Client: The target is FMN reductase from a Saprospiraceae bacterium.

Target sequence: MKNRCTLIQASSRSNGDTGIFSNKLRQHFDVNFVDLNALQIGQYDYEEKNRDDDFIPTISNIINISDTIILLTPIYWYTMSGLLKTFLDRFTDLLKNEISTGRKLRGMNLGYMSVSNDENLSYDFEMPVRMSAEYLGMKYLGHEHFSVNGGWVSELSIEKLKKYMDKLTI

Starting minibinder: GKEERRALYRRVKSFQKGQYGNIGKLMAVSAMRRYLRDNEDEELSSLLSQLEAMDPDDPEFDEILEKAEARLLAMD

Predicted starting complex, target first:
């Protein structure tokens, strides 16, 4: 049985530092992987103009094979990427027209990882995802920040990663 | 039409390349199922039903998926 964890990479650059970190993570852990930059997921629309894009099949398939979702984002202007925010805004569809799919999120784990050149963050980066997890009935695993500098992932970052992943009880 | 099916086939194969793991296989199945909402085909529907009931790690999953992809291209 494969690991029931899906890593969702939310960077507009698939091969940047976020991608380097996700590749390193996947070298250490057997997780399913989704690159949001490779999908056609439009912004939330009150008139549902994007209802047939990639969002619903993506989230439905993740739910079908996962107990844990980990969101991985670079830091842009003190918060998640616009790509991740667009994806999260689409969860509104799961509260309206896809309620049965949205209910399946209850009890799942939600992890949150960020990547930048900085070693540590001095502000509440995690609040939007933490509160979203609570609202959706998901078990929030907490946020961890990882430093990637010049394409290099430090041994300290690898140890932080291993400690974070121990929480999944894989 | 025929061009629509070839475009879908390329999209289905793109989900399976590289970085998607089992999600890519499931995205491929979902995309073909969506196509059948407006383009009925009993053979493809039967193959997709098998895949939808199957663990994507099942050794036979890839074989049946390839049959579904081939049927997609062969539809009238």
């Amino acid at each position: 049985m494969k690991n029931r964890c899906t890593l969702i990479q939310a960077s507009s650059r698939s091969n940047g530092d976020t991608g380097i970190f996700s590749n390193k993570l996947r070298q250490h852990f057997d997780v399913n992987f989704v690159d949001l930059n490779a999908l056609q997921i439009g912004q939330y629309d009150y008139e549902e103009k994007n209802r047939d894009d990639d969002f619903i099949p993506t989230i439905s398939n993740i739910i079908n094979i996962s107990d844990t979702i980990i969101l991985l984002t670079p830091i842009y202007w003190y918060t998640m990427s616009g790509l991740l925010k667009t994806f999260l805004d689409r969860f509104t569809d799961l509260l309206k027209n896809e309620i049965s799919t949205g209910r399946k999120l209850r009890g799942m784990n939600l992890g949150y990882m960020s990547v930048s050149n900085d070693e540590n963050l001095s502000y509440d980066f995690e609040m939007p995802v933490r509160m979203s997890a609570e609202y959706l009935g998901m078990k929030y695993l907490g946020h961890e920040h990882f430093s990637v500098n010049g394409g290099w992932v430090s041994e300290l970052s690898i140890e932080k990663l291993k400690k974070y992943m121990d929480k999944l009880t894989i | 039409g025929k061009e629509e099916r070839r475009a879908l086939y390329r999209r289905v194969k793109s989900f399976q390349k590289g970085q998607y793991g089992n999600i890519g296989k499931l995205m491929a199945v979902s995309a073909m199922r969506r196509y059948l909402r407006d383009n009925e085909d009993e053979e493809l529907s039967s193959l997709l039903s098998q895949l939808e009931a199957m663990d994507p790690d099942d050794p036979e999953f890839d074989e049946i998926l390839e049959k579904a992809e081939a049927r997609l291209l062969a539809m009238d």

Consultant: Every structure and outcome here is a computed prediction, with no experiment to confirm it.

Client: The binder's Leu26, in helix 2, rests against target Asn61 and Ile65, and its backbone hydrogen-bonds to Asn61. Is the Leu26Tyr variant a weaker or stronger partner?

Consultant: Much weaker, the prediction says. No reliable bound arrangement emerges, perhaps because the aromatic ring needs more room than this site offers.

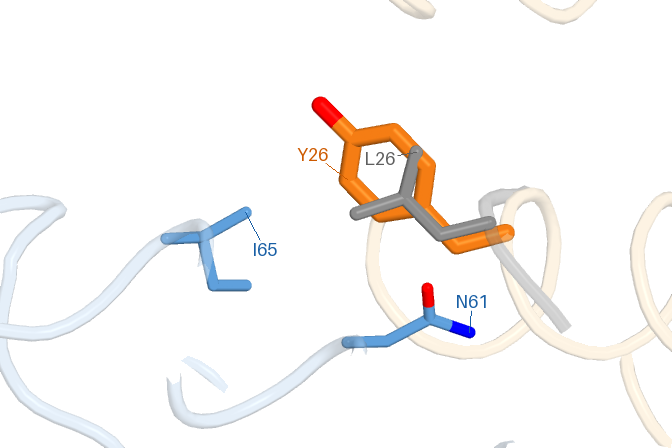
Leu26Tyr, with the old side chain in gray, the new one in orange, and target Asn61 and Ile65 in blue. The close-ups each come from a single predicted structure, whose polar contacts are dashed; the text counts only contacts that most of the models share.

Client: The binder's loop residue Gln19 only grazes target Phe33, Val34 and Asp35. Does Gln19Met make it a weaker binder?

Consultant: No, it is predicted to be stronger, and this becomes the baseline. Methionine settles against target Val34 and Leu39, hydrophobic neighbors that probably suit it better than a polar amide.

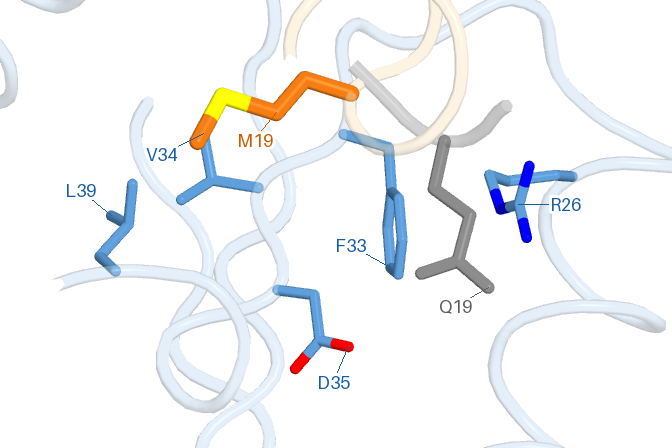
Gln19Met with target Phe33, Val34, Asp35 and Leu39.

Client: Binder Leu26 contacts target Asn61 and Ile65, while its neighbor Met27 lies on target Pro57 and Thr58. I'm worried Leu26Val + Met27Phe might wreck binding. Should I be?

Consultant: Yes, binding is predicted to worsen sharply, with no dependable placement on the target. Branched valine may strain the helix, or the rigid ring may fit poorly; their effects cannot be separated.

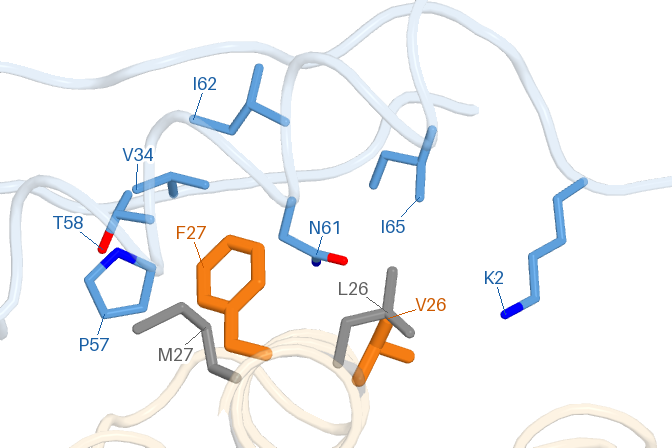
Leu26Val + Met27Phe with target Pro57, Thr58, Asn61 and Ile65.

Client: Gly18, in binder helix 1, has no consistent contact. If the baseline acquires Gly18Lys, which way does binding move?

Consultant: Probably nowhere; predicted binding stays about flat, so the baseline stands. Lysine reaches target Ala38, and binder Tyr20 leans on target Arg26, apparently without adding much.

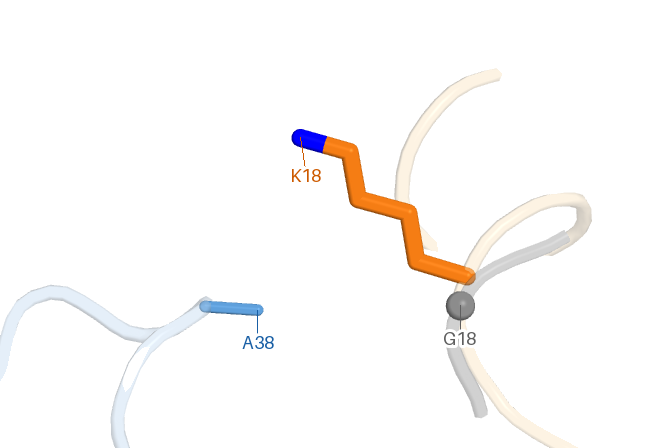
Gly18Lys with target Ala38.

Client: In the binder, Arg5 of helix 1 has no regular partner, Leu26 meets target Asn61 and Ile65, and Arg37 of helix 2 forms a salt bridge with target Asp52. After Arg5Glu + Leu26Lys + Arg37Asp, how well does it bind?

Consultant: Far less well, by prediction, and the complex is too uncertain to read. Aspartate could repel target Asp52, and lysine puts charge near a hydrophobic residue, but no single replacement can be blamed.

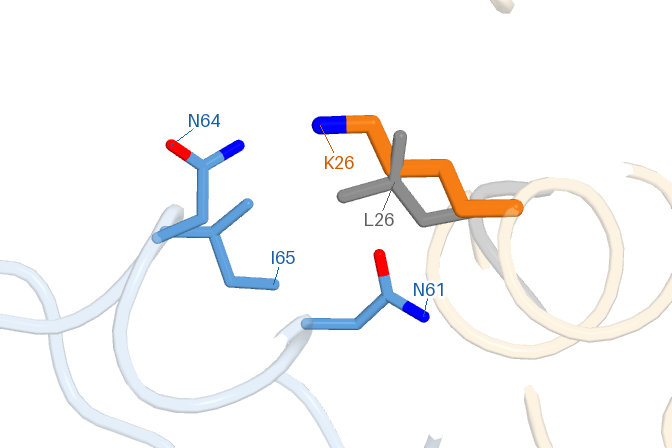
Leu26Lys with target Asn61, Asn64 and Ile65.

Client: Arg11, in binder helix 1, touches target Gln40 and makes a salt bridge with target Asp54. Would you tag Arg11His as better, worse or a tie?

Consultant: Worse, as modelled. Histidine keeps the Gln40 contact and hydrogen-bonds to Asp54, and binder Gly18 gains a backbone bond with target Asp35. Those probably cannot make up for losing the charge pair.

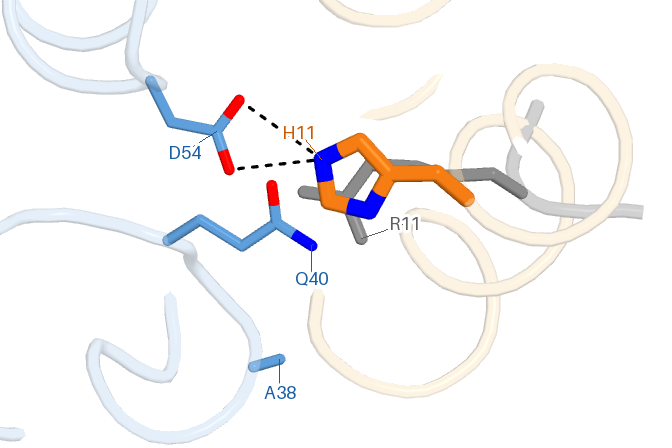
Arg11His with target Ala38, Gln40 and Asp54.

Client: Binder Gly18 lacks a steady partner, and Tyr20 in the loop just brushes target Arg26 and Phe33. Is the Gly18Lys + Tyr20Glu variant weaker or stronger?

Consultant: Stronger, it appears from the prediction, and both replacements join the baseline. Glu20 lies against both target residues, forming a salt bridge with Arg26 and a backbone-to-backbone hydrogen bond with Phe33. Binder Lys18 makes little contact and is neutral alone, so the glutamate is the likelier contributor.

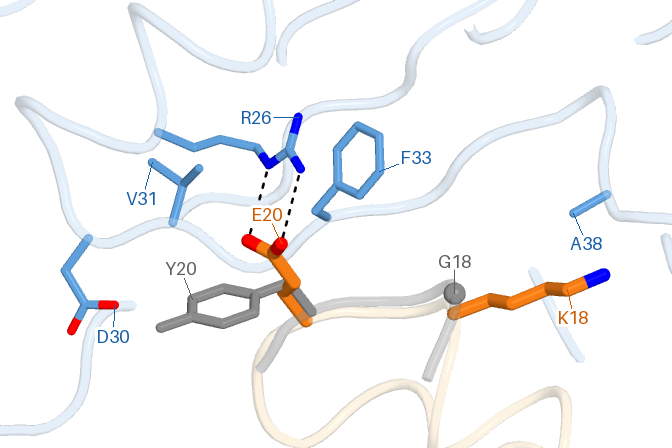
Gly18Lys + Tyr20Glu with target Arg26, Phe33 and Ala38.

Client: Phe15, in binder helix 1, sits on target Leu39, and Ser30, in helix 2, hydrogen-bonds to target Asn61. Does Phe15Trp + Ser30Val weaken binding?

Consultant: Yes, computed binding is far weaker. Trp15 contacts target Asp54 and Pro57, hydrogen-bonding to the aspartate, while Val30 meets target Pro57 and Ser60. Binder Arg11 gains bonds to the target backbone, but binder Met19 and Glu20 lose contacts and the serine's bond disappears. Those losses may outweigh the gains.

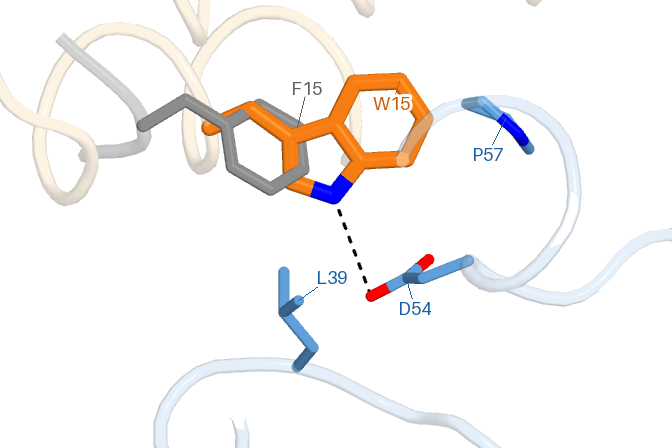
Phe15Trp with target Leu39, Asp54 and Pro57.

Client: Should I worry about Ser30Val alone, given that serine's hydrogen bond to target Asn61?

Consultant: Yes, binding is predicted to fall steeply. Valine touches target Pro57 but has no hydroxyl for that bond. Backbone bonds from binder Asn22 to target Asn32 and binder Leu26 to target Asn61 also vanish, suggesting that valine unsettles this baseline's fit.

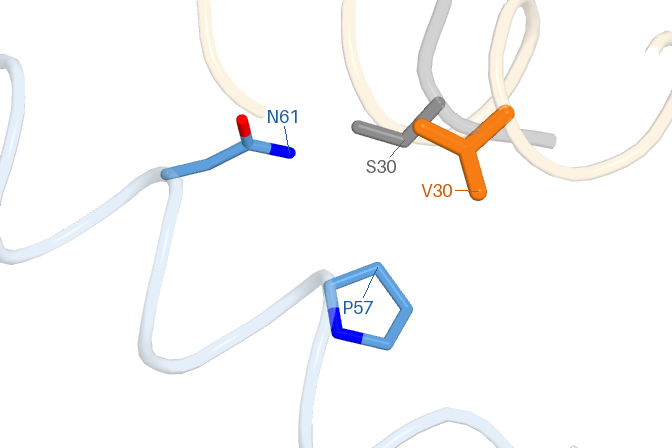
Ser30Val with target Pro57 and Asn61.

Client: Binder Phe15 touches target Leu39, and binder Leu26 and Ser30 both engage target Asn61. Supposing the baseline acquires Phe15Trp + Leu26Gly + Ser30Val, where does binding go?

Consultant: Sharply upward in the prediction, and all three enter the baseline. The binder shifts position: Gly26 only skims Asn61, Val30 nestles against target Pro57, Ser60 and Asn61, and Trp15 lies on Pro57 and hydrogen-bonds to target Asp54. Binder Arg11 and Lys18 gain bonds to the target backbone, though binder Glu20 and Asn22 lose some contacts.

Only Leu26Gly separates this from the much poorer Phe15Trp + Ser30Val variant. Removing leucine's bulk plausibly lets the helix reseat so that the other two fit. Glycine's effect without them is unknown.

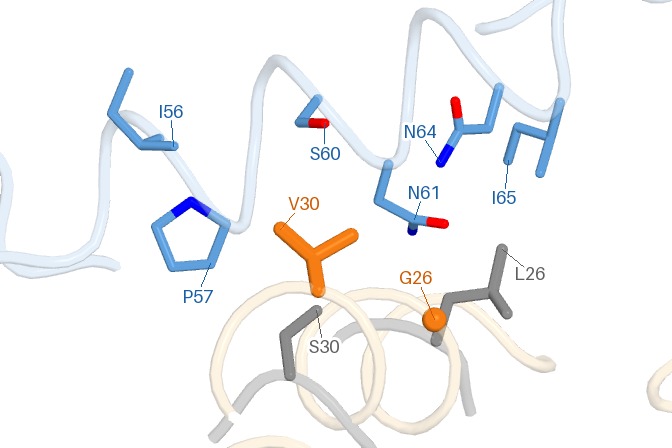
Leu26Gly + Ser30Val with target Pro57, Ser60, Asn61 and Ile65.

Client: Binder Arg11 now pairs with target Asp54 and bonds to the backbone of Asp52 and Asp53. Binder Glu20 pairs with target Arg26 and touches Phe33. How good is binding after Arg11Glu + Glu20Lys?

Consultant: It is expected to be far poorer, and no trustworthy complex results. Each reversal would turn a salt bridge into a meeting of like charges, so either or both could be responsible.

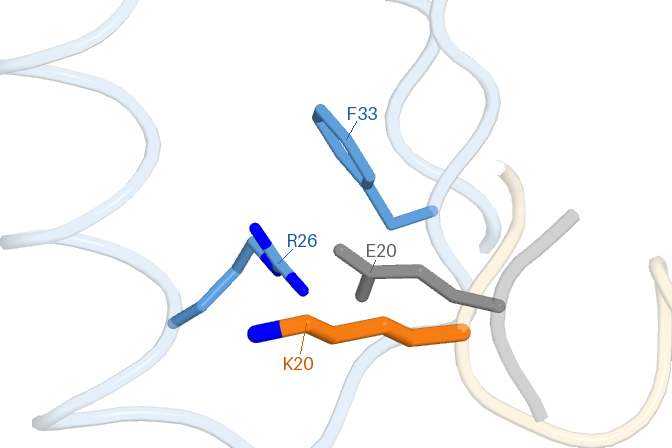
Glu20Lys with target Arg26 and Phe33.

Client: Binder Met19 contacts target Leu39. Arg34, in binder helix 2, forms salt bridges with target Asp52 and Glu98, bonds to the backbone of target Arg51 and rests on target Ile56. Is Met19Leu + Arg34Pro better, worse or a tie?

Consultant: Worse, by a wide predicted margin. Leu19 still meets Leu39, but Pro34 holds no lasting contact, and binder Arg37 loses its bridge to Glu98. Proline, which also disrupts helices, is the likelier cause, though it is not isolated.

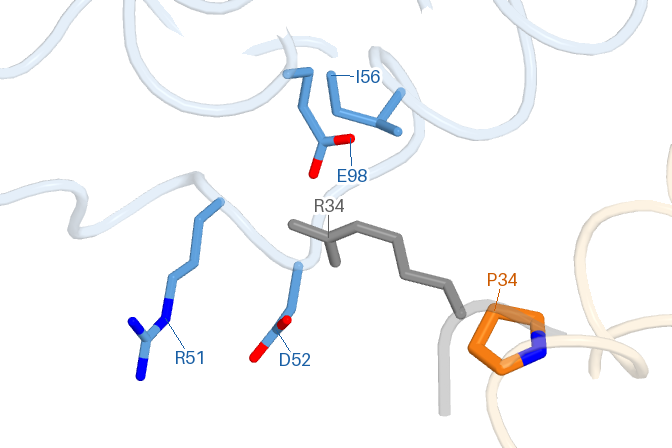
Arg34Pro with target Arg51, Asp52, Ile56 and Glu98.

Client: Binder Arg11 engages target Asp52, Asp53 and Asp54. Does Arg11Leu give a weaker or stronger partner?

Consultant: Weaker, according to the prediction. Leucine scarcely reaches Asp54, and binder Arg34 loses its bond to target Arg51. This acidic stretch seems to want the positive charge and hydrogen-bond donors that leucine's side chain lacks.

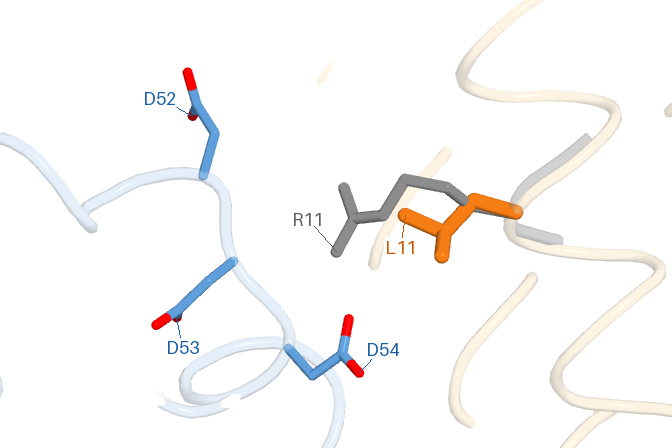
Arg11Leu with target Asp52, Asp53 and Asp54.

Client: Binder Arg11 and Arg34 hold the acidic patch around target Asp52. Ile23, in binder helix 2, touches target Val34 and bonds through its backbone to target Asn61. Does Arg11His + Ile23Met + Arg34Glu make a weaker binder?

Consultant: Yes, much weaker as computed. Met23 preserves isoleucine's contacts, but His11 has no stable partner, and Glu34, still on target Ile56, puts negative charge near target Glu98. Losing the arginines probably matters most.

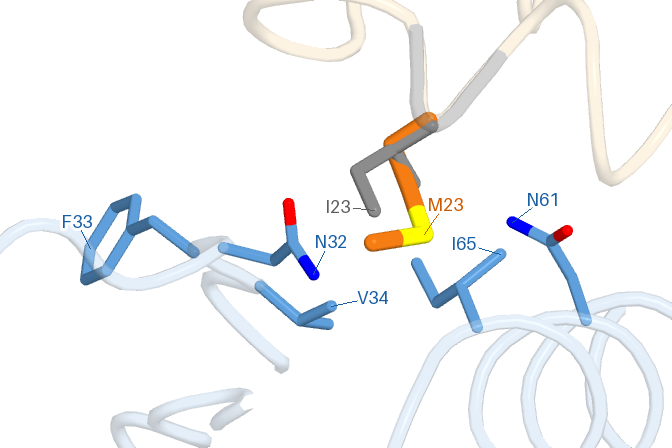
Ile23Met with target Val34 and Asn61.

Client: Binder Arg37 has a salt bridge to target Glu98. Should I fear that Arg37Phe will spoil binding?

Consultant: Yes, binding is predicted to decline. Phenylalanine finds no consistent contact, so the lost charge pair is the probable reason.

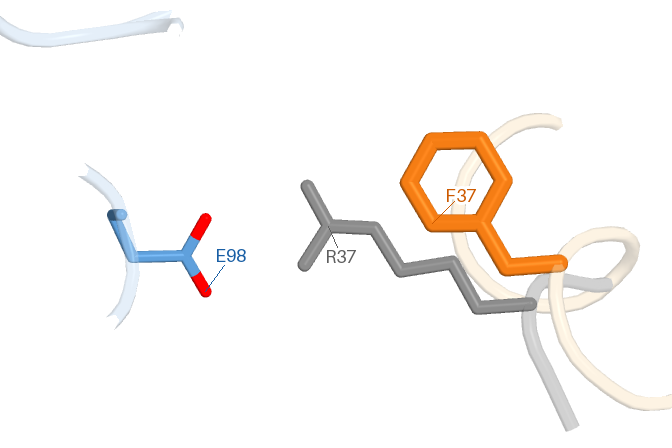
Arg37Phe with target Glu98.

Client: Binder Met27 lies against target Leu39, Pro57 and Thr58, while binder Arg11 and Arg34 pair with target Asp54, Asp52 and Glu98. Which direction would Arg11His + Met27Arg + Arg34Met take binding?

Consultant: Far downward, the prediction suggests, with no credible bound position. The variant removes salt bridges and brings charge onto a largely nonpolar patch; both may hurt.

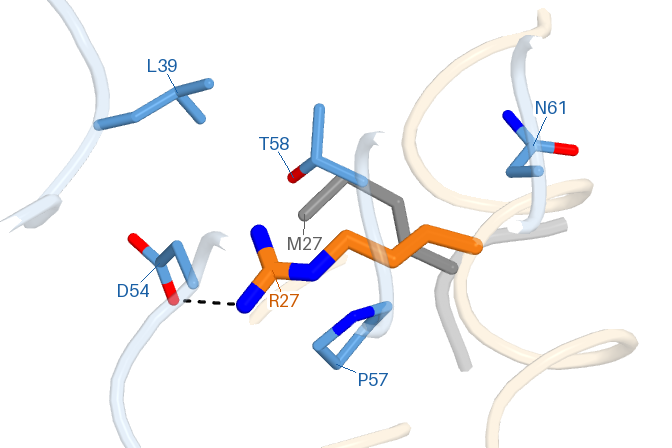
Met27Arg with target Leu39, Pro57 and Thr58.

Client: Binder Glu20 contacts target Arg26 and Phe33, and binder Ile23 contacts target Val34 and Asn61. After Glu20Pro + Ile23Leu, how well does it bind?

Consultant: Much less well, as modelled. Proline loses the salt bridge and hardly meets Phe33. Leucine stays on Val34 without the backbone bond to Asn61, and binder Lys18 loses its bond to target Ala38. A distorted loop could explain this, but either replacement may contribute.

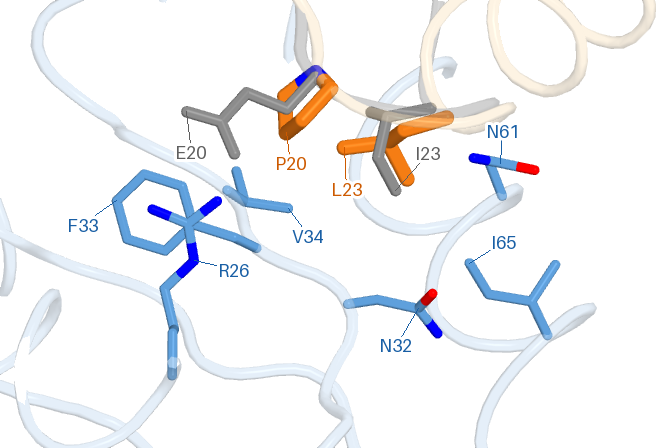
Glu20Pro + Ile23Leu with target Arg26, Phe33, Val34 and Asn61.

Client: Which design comes out best overall?

Consultant: The one carrying Phe15Trp + Gly18Lys + Gln19Met + Tyr20Glu + Leu26Gly + Ser30Val. It is predicted to bind far better than the start, with a confidently modelled interface.

Its sequence: GKEERRALYRRVKSWQKKMEGNIGKGMAVVAMRRYLRDNEDEELSSLLSQLEAMDPDDPEFDEILEKAEARLLAMD

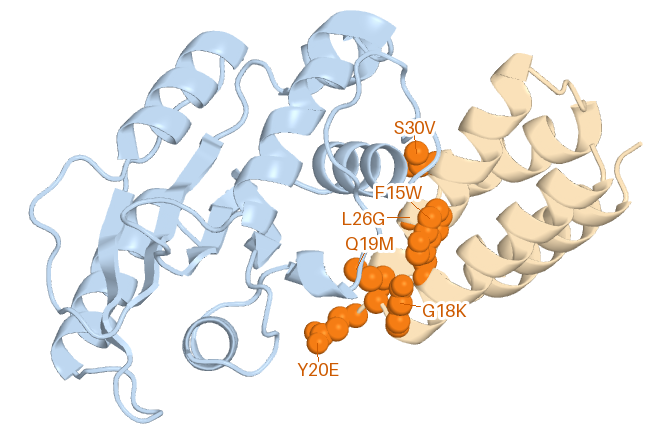
The final complex, with the target in pale blue, the binder in pale orange, and side chains that differ from the start as orange spheres.

Client: So what does this target want from a binder?

Consultant: The predictions favor matched charges around a hydrophobic center. Arginines at binder positions 11, 34 and 37 serve target Asp52, Asp54 and Glu98, with single replacements supporting 11 and 37 directly. Glutamate at binder position 20 complements target Arg26.

Between them, nonpolar binder residues Met19, Ile23 and Met27 cover target Val34, Leu39 and Pro57. Binder Trp15, Gly26 and Val30 are favored as a set: a large ring that donates a hydrogen bond, a residue with no side chain, and a small hydrophobe against the target helix.

The predictions argue against removing or reversing the paired charges, putting tyrosine at binder position 26, or using Val30 while Leu26 remains. Proline at binder position 20 or 34, and phenylalanine or arginine at 27, also look unfavorable, though that evidence comes only from combined replacements.